Antibody replacements against a Methylobacterium DUF4258 protein

Target, a DUF4258 domain-containing protein from an unclassified Methylobacterium: MRITDGTHALDNLADRALERVWIERTVTEPEVAEPDPKHPERIRAYRSVPERDGRILRVVSVPTEGGVHIITAFLDRSRRRPREVAV

Starting antibody Fv: VH: EVQLVESGGGLVKPGGSLRLSCAASGFTFGIHLMHWVRQAPGKGLEWVSSIRSYGNLIYYADSVKGRFTISRDNSGNSLFLQMNSLRVEDTAVYYCARHALSPDDSDPPGNFINWGQGTLVTVSS VL: QSVLTQTPSASGTPGQRVTISCSGSRSIMEESSVYWFQQFPGAAPQLLIYRDDKRPSGVPARFSGSKSDTSASLAISGLRSEDEAHYYCAAWDGSVNGWVFGGGTKVTVL

Backbone model:
């Protein structure tokens, strides 16, 4: 799968302290995927980020010939896994 | 040029089955979001189902869930609708529609949604 | 009952401006984009407006779309006899994961 980045996605990486590997993991192995209601041809993919206490990363992408093109990404503060007691 | 040609409509009794096909050309079929939309005679448009290959995402209208199955053959450039347990209220022209892809807001395609000509399904005793 | 509500009909004389409304909830209007389709008698629908206010190539500039917090509008300026058709609004409703269509507005040119 080839993954390319739009201008906003590159800005999101810098501005929001995101790692590209988190974005790539989210689009290749989403935990949840749904249409973007403003742009139904695009996909919202969601996956927890263990590196950020299980916060949910949302990535908006659009399919391409041979892969996906990343539009935006950010950590969704309203979608967090409950923290387990550390052992 | 984008073309969508539906087929497989006809007359069927209540409780029967039909399989609709939509032959697609002029675009990369396998990556596009596809829809079935129907229109009962003299009535408005009603969405039936949507499918995309990414994530195997399939959606149905509540009125057809459990009775209709959308599918696609990407190598054969074809969209299908298997209709089982047909009812009189399923009588309609069935349209296939293609949703274009736009990677950036600044460069949308000119032909954003394309429709086929439709195929008539009549459910009657 | 449609999530999107359209007036069933509208009319005007050639050269007039006709406006068609499509009412919906604040959430669908804020969270979704509105599309408009034109359908001539006996023909398939055709896309007229996408993403609230954008025209596909080949759609005349006398067609325009707009959206507020509870409704979307399609305006036809300089009405022509060839504009006599049914017009439908549509949006993807994320709360039910499906498209919704308005009931349609028949535009009659007098």
């Amino acid at each position: 799968m080839r993954i390319t980045d739009g201008t906003h996605a590159l800005d999101n990486l810098a501005d929001r302290a995101l790692e590209r590997v988190w974005i790539e993991r989210t689009v290749t192995e989403p935990e949840v995927a749904e249409p973007d209601p403003k742009h139904p041809e695009r996909i919202r993919a969601y996956r927890s980020v263990p590196e950020r206490d299980g916060r949910i990363l949302r990535v908006v992408s659009v399919p391409t010939e041979g892969g996906v093109h990343i539009i935006t990404a950010f950590l969704d503060r309203s979608r967090r896994r409950p923290r387990e007691v550390a052992v | 040029e984008v073309q969508l040609v539906e087929s497989g409509g006809g007359l069927v009794k209540p409780g029967g089955s039909l399989r609709l096909s939509c032959a697609a050309s002029g675009f990369t079929f396998g990556i596009h979001l596809m829809h079935w939309v129907r229109q009962a005679p003299g009535k408005g448009l009603e969405w039936v189902s949507s499918i995309r290959s990414y994530g195997n995402l399939i959606y149905y209208a509540d009125s057809v869930k459990g009775r209709f199955t959308i599918s696609r053959d990407n190598s054969g450039n074809s969209l299908f609708l298997q209709m089982n347990s047909l009812r009189v209220e399923d009588t309609a022209v069935y349209y296939c529609a293609r949703h274009a892809l736009s990677p950036d807001d600044s460069d949308p395609p000119g032909n954003f949604i394309n429709w086929g000509q439709g195929t008539l399904v009549t459910v009657s005793s | 009952q449609s999530v999107l509500t359209q007036t069933p009909s509208a009319s005007g004389t050639p050269g007039q401006r006709v406006t068609i409304s499509c009412s919906g909830s604040r959430s669908i209007m804020e969270e979704s984009s509105v599309y408009w389709f034109q359908q001539f008698p006996g023909a398939a629908p055709q896309l007229l407006i996408y993403r609230d206010d954008k025209r596909p190539s080949g759609v005349p500039a006398r067609f325009s779309g707009s959206k507020s917090d509870t409704s979307a509008s399609l305006a036809i300026s300089g009405l022509r006899s060839e504009d006599e058709a049914h017009y439908y609004c549509a949006a993807w409703d994320g709360s039910v994961n499906g498209w919704v269509f308005g009931g349609g507005t028949k535009v009659t040119v007098l």

The site includes a proline-rich, charged target loop, Pro37 to Arg42, and strands bearing Pro35, Ile43, Val62, Pro63, Val68 and His69. Antibody residues carry H: or L: for the heavy or light chain and are numbered sequentially along each; target residues have no prefix.

All structures and outcomes here come from prediction, not measurement. Each variant is made from and compared with the template, the best design so far.

Variant 1. Problem: What does H:p.Ser102Thr do in CDR-H3? Solution: Predicted binding is reduced, and the template stays. The backbone of H:Ser102 hydrogen-bonds to Arg42. Threonine's extra methyl may disturb that fit, but the variant cannot be placed reliably on the target, so its contacts are unknown.

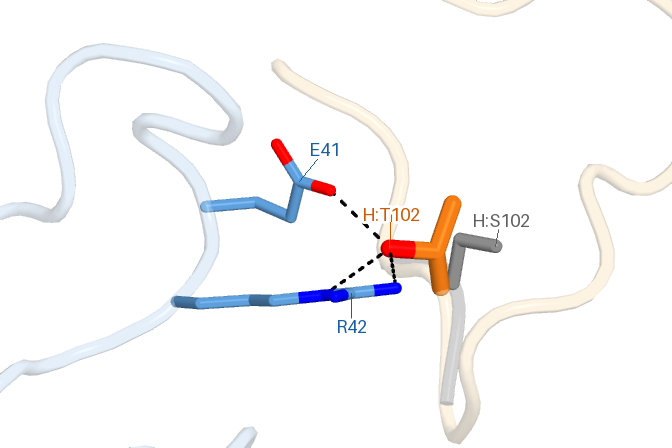
H:p.Ser102Thr beside Glu41 and Arg42, with the old side chain gray, the new one orange and target residues blue. Dashes in these pictures mark polar contacts in a single prediction; a bond that most other predictions lack is treated as absent in the text.

Variant 2. Problem: How does H:p.Arg52Thr in CDR-H2 fare? Solution: It is predicted to diminish binding and is dropped. H:Arg52 hydrogen-bonds to the backbone of Pro40 and Glu41 and rests against Ile43. The variant has no dependable modelled position; this particular template may rely on arginine's reach.

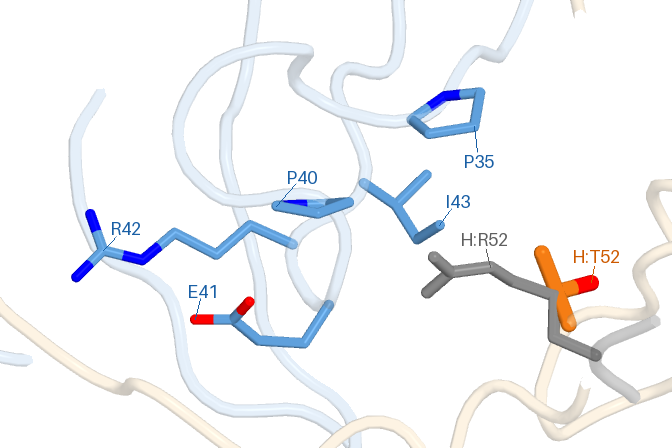
H:p.Arg52Thr with target Pro40, Glu41 and Ile43.

Variant 3. Problem: What follows from H:p.Ser106Asp + L:p.Trp99Phe, in CDR-H3 and CDR-L3? Solution: The variant is less likely to bind, by the model, and is set aside. H:Ser106 has no stable contact, while L:Trp99 lies against Pro40. A smaller ring might cover that proline less well, but the new arrangement is uncertain and either replacement could be responsible.

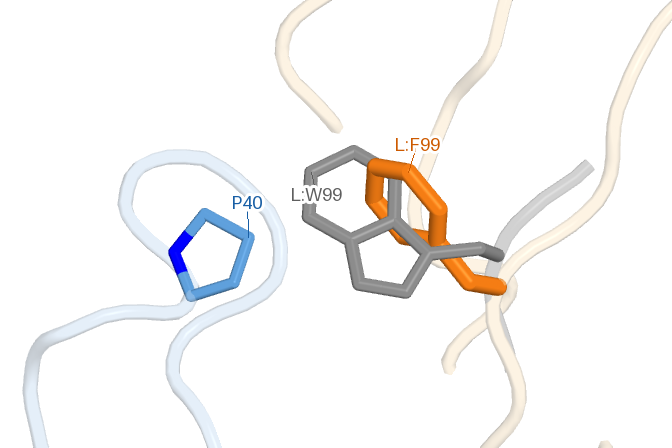
L:p.Trp99Phe with target Pro40.

Variant 4. Problem: What is the effect of L:p.Ser33Tyr in CDR-L1? Solution: Predicted binding is reduced, so serine stays. L:Ser33 sits against Lys38 and hydrogen-bonds to its backbone. Tyrosine may be too bulky for so close an approach, though no reliable complex emerges to confirm this.

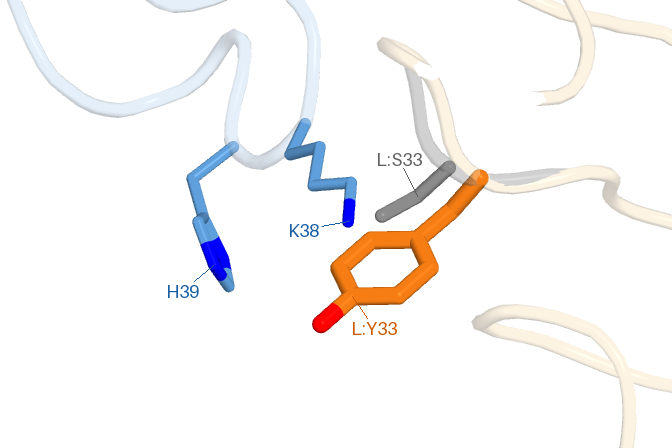
L:p.Ser33Tyr with target Lys38 and His39.

Variant 5. Problem: How does H:p.Gly55Leu + L:p.Asn97Phe, in CDR-H2 and CDR-L3, fare? Solution: It is predicted to boost binding and becomes the template. Neither old residue holds a steady contact, whereas H:Leu55 meets Pro30 and L:Phe97 lies against Glu34. Elsewhere, H:Ser102 gains contact with Glu41, L:Tyr35 with Pro40, and the H:Asp104 backbone hydrogen-bonds to Arg42. Burying more nonpolar surface plausibly helps, but this variant alone cannot divide the credit.

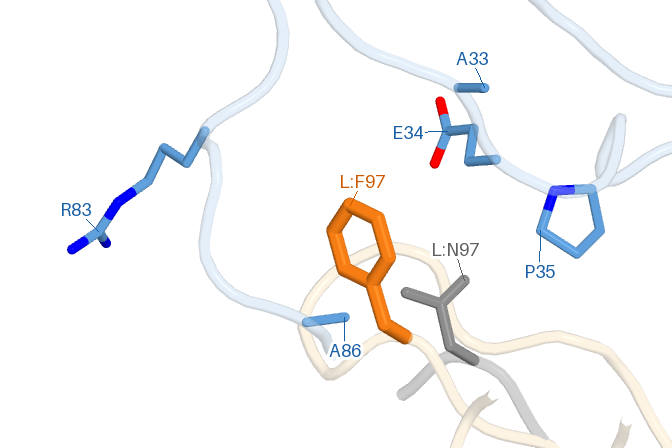
L:p.Asn97Phe with target Glu34, Pro35 and Arg83.

Variant 6. Problem: What does H:p.Leu55Ala do in CDR-H2? Solution: Predicted binding is reduced, and leucine is retained. Alanine only grazes Pro30, and a new contact between H:Tyr54 and Val27 does not compensate. The position appears to need a nonpolar side chain long enough to reach the proline ring.

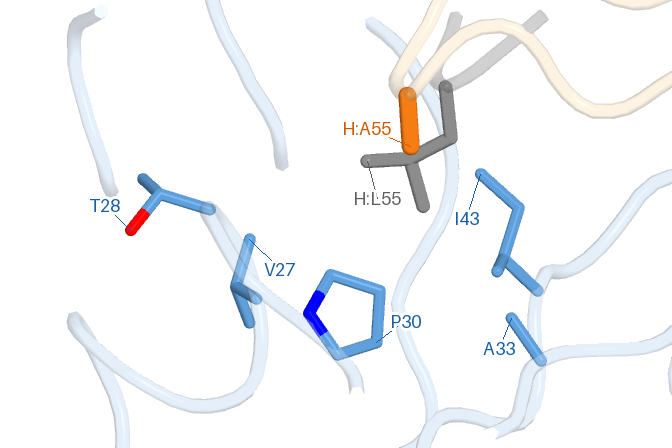
H:p.Leu55Ala with target Val27, Pro30 and Ile43.

Variant 7. Problem: What follows from H:p.Ser102Val + L:p.Ser33Asp, in CDR-H3 and CDR-L1? Solution: The pair is predicted to diminish binding and is discarded. H:Val102 gives up serine's Glu41 contact and backbone hydrogen bond to Arg42, merely brushing Val62. L:Asp33 still meets Lys38 but trades hydrogen bonds with the Pro37 and Lys38 backbone for one to His39. A looser hold on this loop may explain the result, although other contacts also shift.

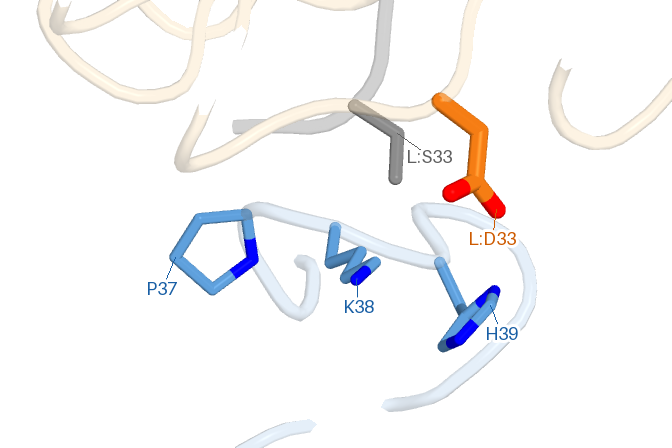
L:p.Ser33Asp with target Pro37, Lys38 and His39.

Variant 8. Problem: What is the effect of H:p.Pro103Tyr in CDR-H3? Solution: Predicted binding is improved, making this the template. Proline offers a backbone hydrogen bond to His69. Tyrosine instead spreads across Val62, Thr64 and His69 and hydrogen-bonds to the Pro63 backbone. A broad ring with a polar tip seems well suited to this partly nonpolar strand surface.

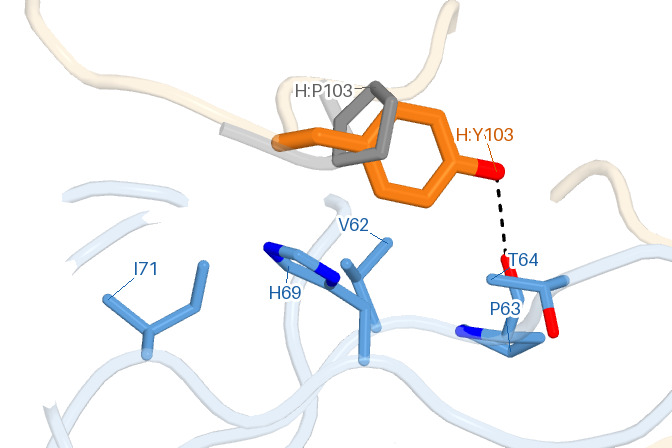
H:p.Pro103Tyr with target Val62, Pro63, Thr64 and His69.

Variant 9. Problem: How does H:p.Arg52Thr + H:p.Asp104Ser, in CDR-H2 and CDR-H3, fare? Solution: The variant is more likely to bind, by the model, and both replacements carry forward. H:Thr52 keeps the Ile43 contact but loses arginine's hydrogen bonds, while H:Ser104, like the aspartate, only skims Arg42. H:Leu33 and L:Trp92 gain contact with Pro40 as L:Tyr35 loses it. The contacts do not clearly explain the gain. Since the same threonine is unfavorable in variant 2, its effect probably depends on H:Ser104 or the replacements adopted since.

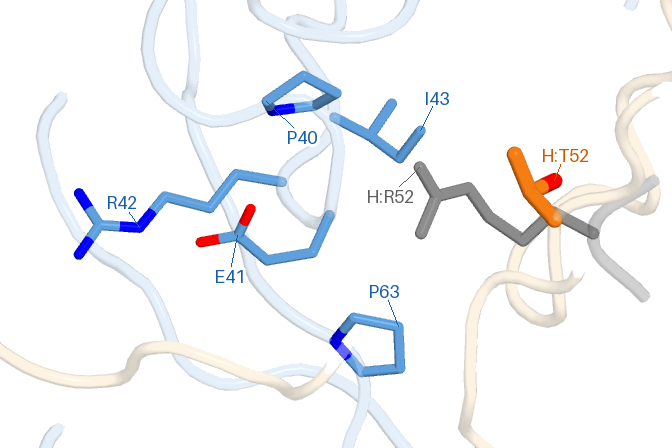
H:p.Arg52Thr with target Pro40, Glu41, Ile43 and Pro63.

Variant 10. Problem: What does H:p.His99Gln + H:p.Asn111Tyr do in CDR-H3? Solution: It is predicted to diminish binding, so the template stands. H:His99 rests on Pro40 and Glu41; glutamine keeps only Glu41, adding a hydrogen bond to it. Neither residue at H:111 contacts the target steadily. Yet H:Phe112 loses Glu41 and L:Phe97 loses Val85, suggesting an indirect effect on loop shape.

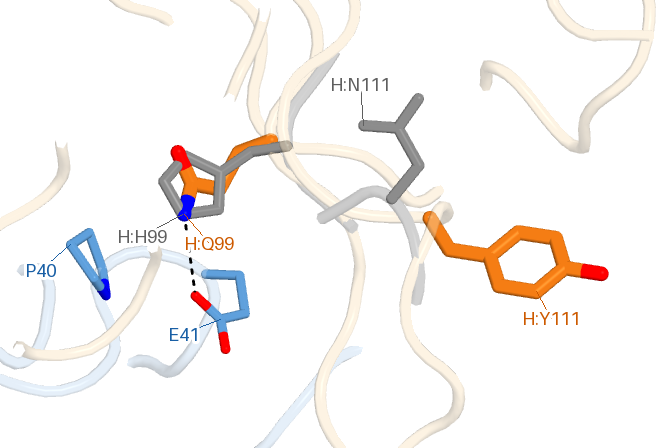
H:p.His99Gln + H:p.Asn111Tyr with target Pro40 and Glu41.

Variant 11. Problem: What follows from H:p.His99Gln + L:p.Phe97Asn, in CDR-H3 and CDR-L3? Solution: Predicted binding is essentially unchanged, and the template stays. H:Gln99 again hydrogen-bonds to Glu41. L:Asn97 exchanges the ring's contacts with Glu34, Arg83 and Val85 for a hydrogen bond to Glu34. The ring thus looks dispensable, which, with variant 6, points to H:Leu55 as the likelier source of variant 5's gain.

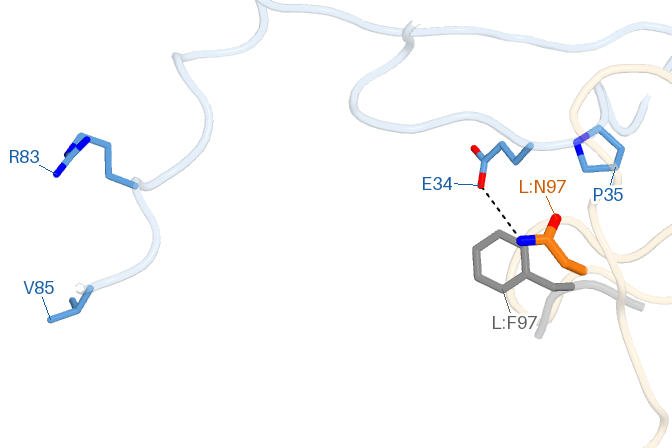
L:p.Phe97Asn with target Glu34, Arg83 and Val85.

Variant 12. Problem: How does H:p.His99Arg + L:p.Glu31Trp, in CDR-H3 and CDR-L1, fare? Solution: The variant is far less likely to bind, by the model, and is dropped. In the template, H:His99 lies against Pro40 and Glu41, and L:Glu31 just brushes Pro37 and Lys38. Arginine could in principle pair with Glu41, but no trustworthy arrangement is found. Either larger side chain might crowd the loop.

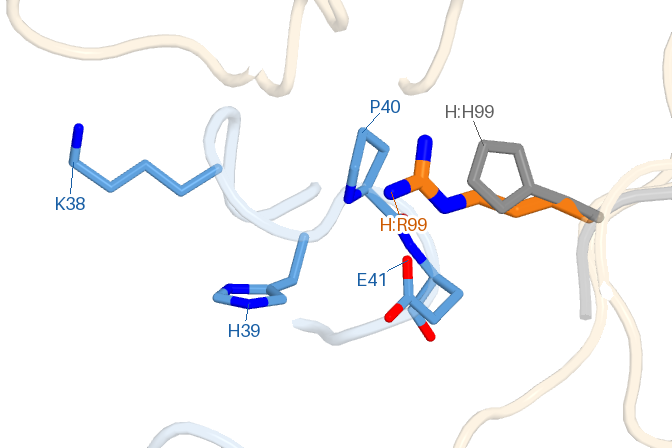
H:p.His99Arg, overlaid on the template's pose, with target Lys38, His39, Pro40 and Glu41.

Variant 13. Problem: What is the effect of H:p.Tyr54Met + L:p.Ser32Trp, in CDR-H2 and CDR-L1? Solution: Predicted binding is sharply reduced, and neither is kept. H:Tyr54 touches Met1, Val27, Ile43, Pro63 and Val68 and hydrogen-bonds to the Val27 backbone. Methionine, lacking both ring and hydroxyl, retains only Pro63 and Val68. L:Trp32 loses serine's Pro37 contact and scarcely reaches Lys38, against which L:Ser33 no longer packs. Both patches lose contacts, so both replacements may contribute.

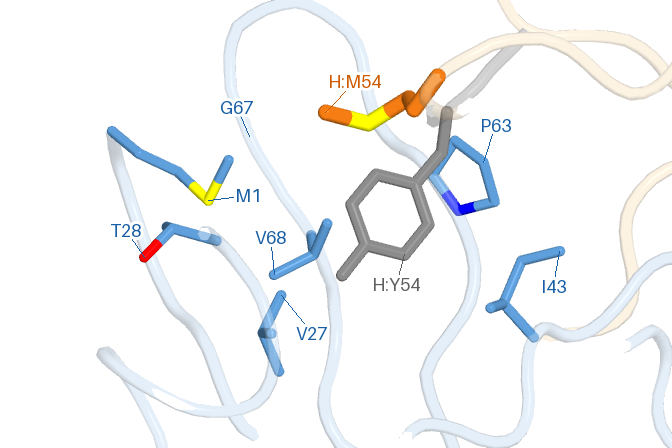
H:p.Tyr54Met with target Met1, Val27, Ile43, Pro63 and Val68.

Variant 14. Problem: What does L:p.Tyr35Phe do in CDR-L1? Solution: Predicted binding is about the same, so tyrosine remains. L:Tyr35 only grazes Pro40 and Glu41, and phenylalanine has no lasting contact. The hydroxyl apparently contributes little in this template.

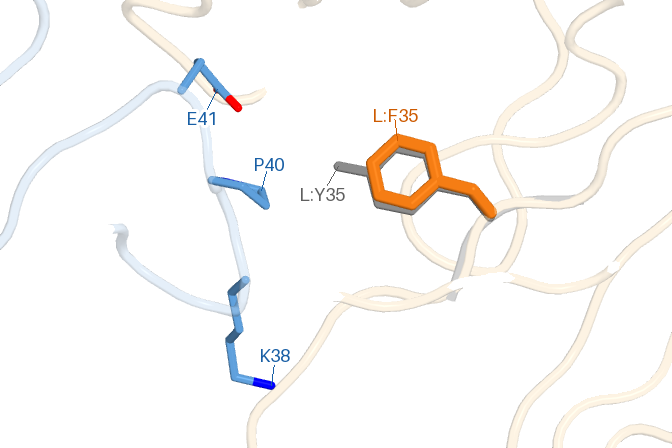
L:p.Tyr35Phe with target Lys38, Pro40 and Glu41.

Variant 15. Problem: What follows from H:p.Tyr59Phe + L:p.Arg51Ser, in CDR-H2 and CDR-L2? Solution: The variant is about as likely to bind, by the model, and is not adopted. H:Phe59 keeps Pro35 and adds Val85, suggesting that the ring suffices. L:Ser51 removes a positive charge near Arg42 but gives up most of the His39 contact, and these effects may cancel.

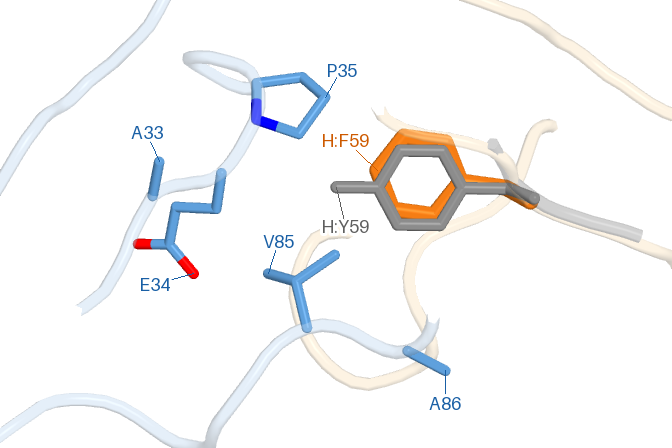
H:p.Tyr59Phe with target Pro35 and Val85.

Variant 16. Problem: How does H:p.Ala100Gly + L:p.Phe97Asn, in CDR-H3 and CDR-L3, fare? Solution: Predicted binding is effectively unchanged, and the template holds. Alanine and glycine at H:100 both hardly reach Glu41. L:Asn97 only skims Glu34, Pro35 and Arg83, while H:His99 gains a hydrogen bond to Glu41. Again, phenylalanine's broader contact seems to count for little.

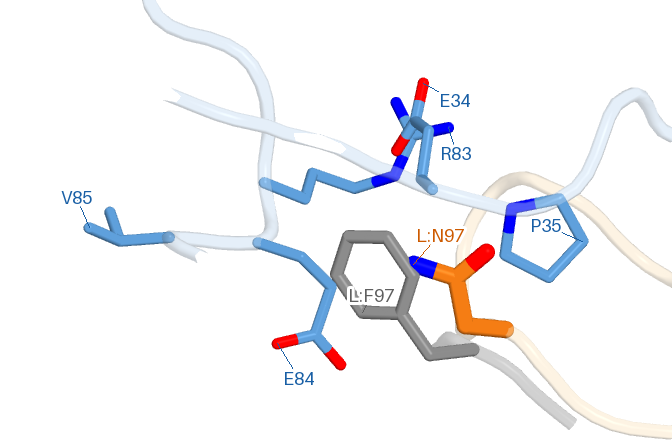
L:p.Phe97Asn with target Glu34, Pro35, Arg83 and Val85.

Variant 17. Problem: What does H:p.His99Gln do alone in CDR-H3? Solution: It leaves predicted binding roughly unchanged, so histidine stays. A hydrogen bond to Glu41 replaces packing against Pro40 and Glu41, apparently an even trade. This implicates H:Tyr111, alone or combined with glutamine, in variant 10's decline.

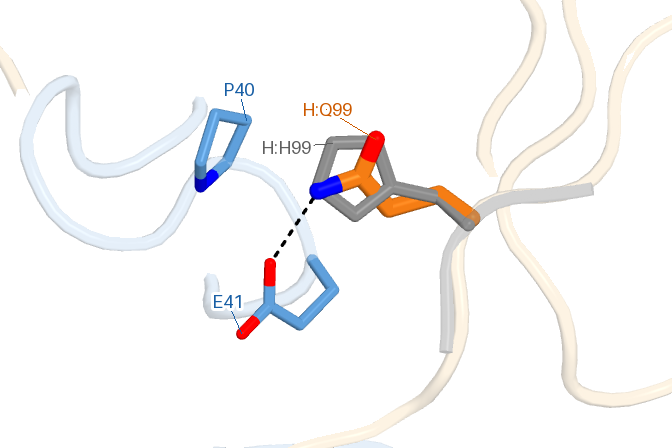
H:p.His99Gln with target Pro40 and Glu41.

Variant 18. Problem: What is the effect of L:p.Glu31Phe + L:p.Ser33Asn in CDR-L1? Solution: Predicted binding stays much the same, and the template is retained. Where glutamate makes only glancing contact, L:Phe31 forms a backbone-to-backbone hydrogen bond with Lys38. L:Asn33 loses the Pro37 bond but still rests against Lys38 and bonds to its backbone. Keeping that bond may be why asparagine is tolerated.

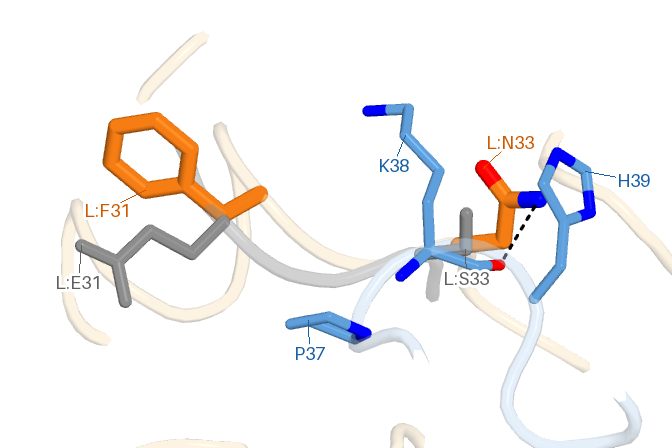
L:p.Glu31Phe + L:p.Ser33Asn with target Pro37, Lys38 and His39.

The best design overall is variant 9, carrying H:p.Arg52Thr + H:p.Gly55Leu + H:p.Pro103Tyr + H:p.Asp104Ser + L:p.Asn97Phe. Its predicted binding is greatly improved over the start, and its interface is modelled with confidence.

Final sequence: VH: EVQLVESGGGLVKPGGSLRLSCAASGFTFGIHLMHWVRQAPGKGLEWVSSITSYLNLIYYADSVKGRFTISRDNSGNSLFLQMNSLRVEDTAVYYCARHALSYSDSDPPGNFINWGQGTLVTVSS VL: QSVLTQTPSASGTPGQRVTISCSGSRSIMEESSVYWFQQFPGAAPQLLIYRDDKRPSGVPARFSGSKSDTSASLAISGLRSEDEAHYYCAAWDGSVFGWVFGGGTKVTVL

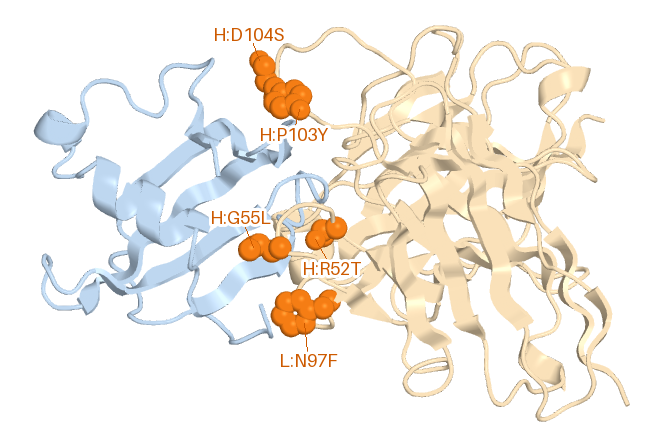
The whole final complex, with the target pale blue, the antibody pale orange and side chains that differ from the start as orange spheres.

The predictions favor ring-bearing and nonpolar side chains over the target's hydrophobic patches. The clearest cases are tyrosine at H:103, covering Val62, Thr64 and His69, and leucine at H:55, reaching Pro30. H:Tyr54 similarly combines broad packing with a hydrogen bond to the target backbone, though it is tested only in a pair.

Along the charged loop, they favor small polar residues at H:102 and L:33 that preserve hydrogen bonds to Arg42 and Lys38. The best model also surrounds Pro40 with H:Leu33, L:Trp92 and L:Trp99 and pairs H:Asp105 with Arg42. Histidine or glutamine serves at H:99, while L:35 and L:97 tolerate the alternatives tried. Threonine at H:52 is favored only alongside the other retained replacements.

The predictions argue against shortening H:Leu55, branching at H:102 or placing tyrosine at L:33. Paired results also advise caution with removing the H:Tyr54 ring, shrinking L:Trp99, or introducing arginine at H:99, tyrosine at H:111, tryptophan at L:32 or aspartate at L:33.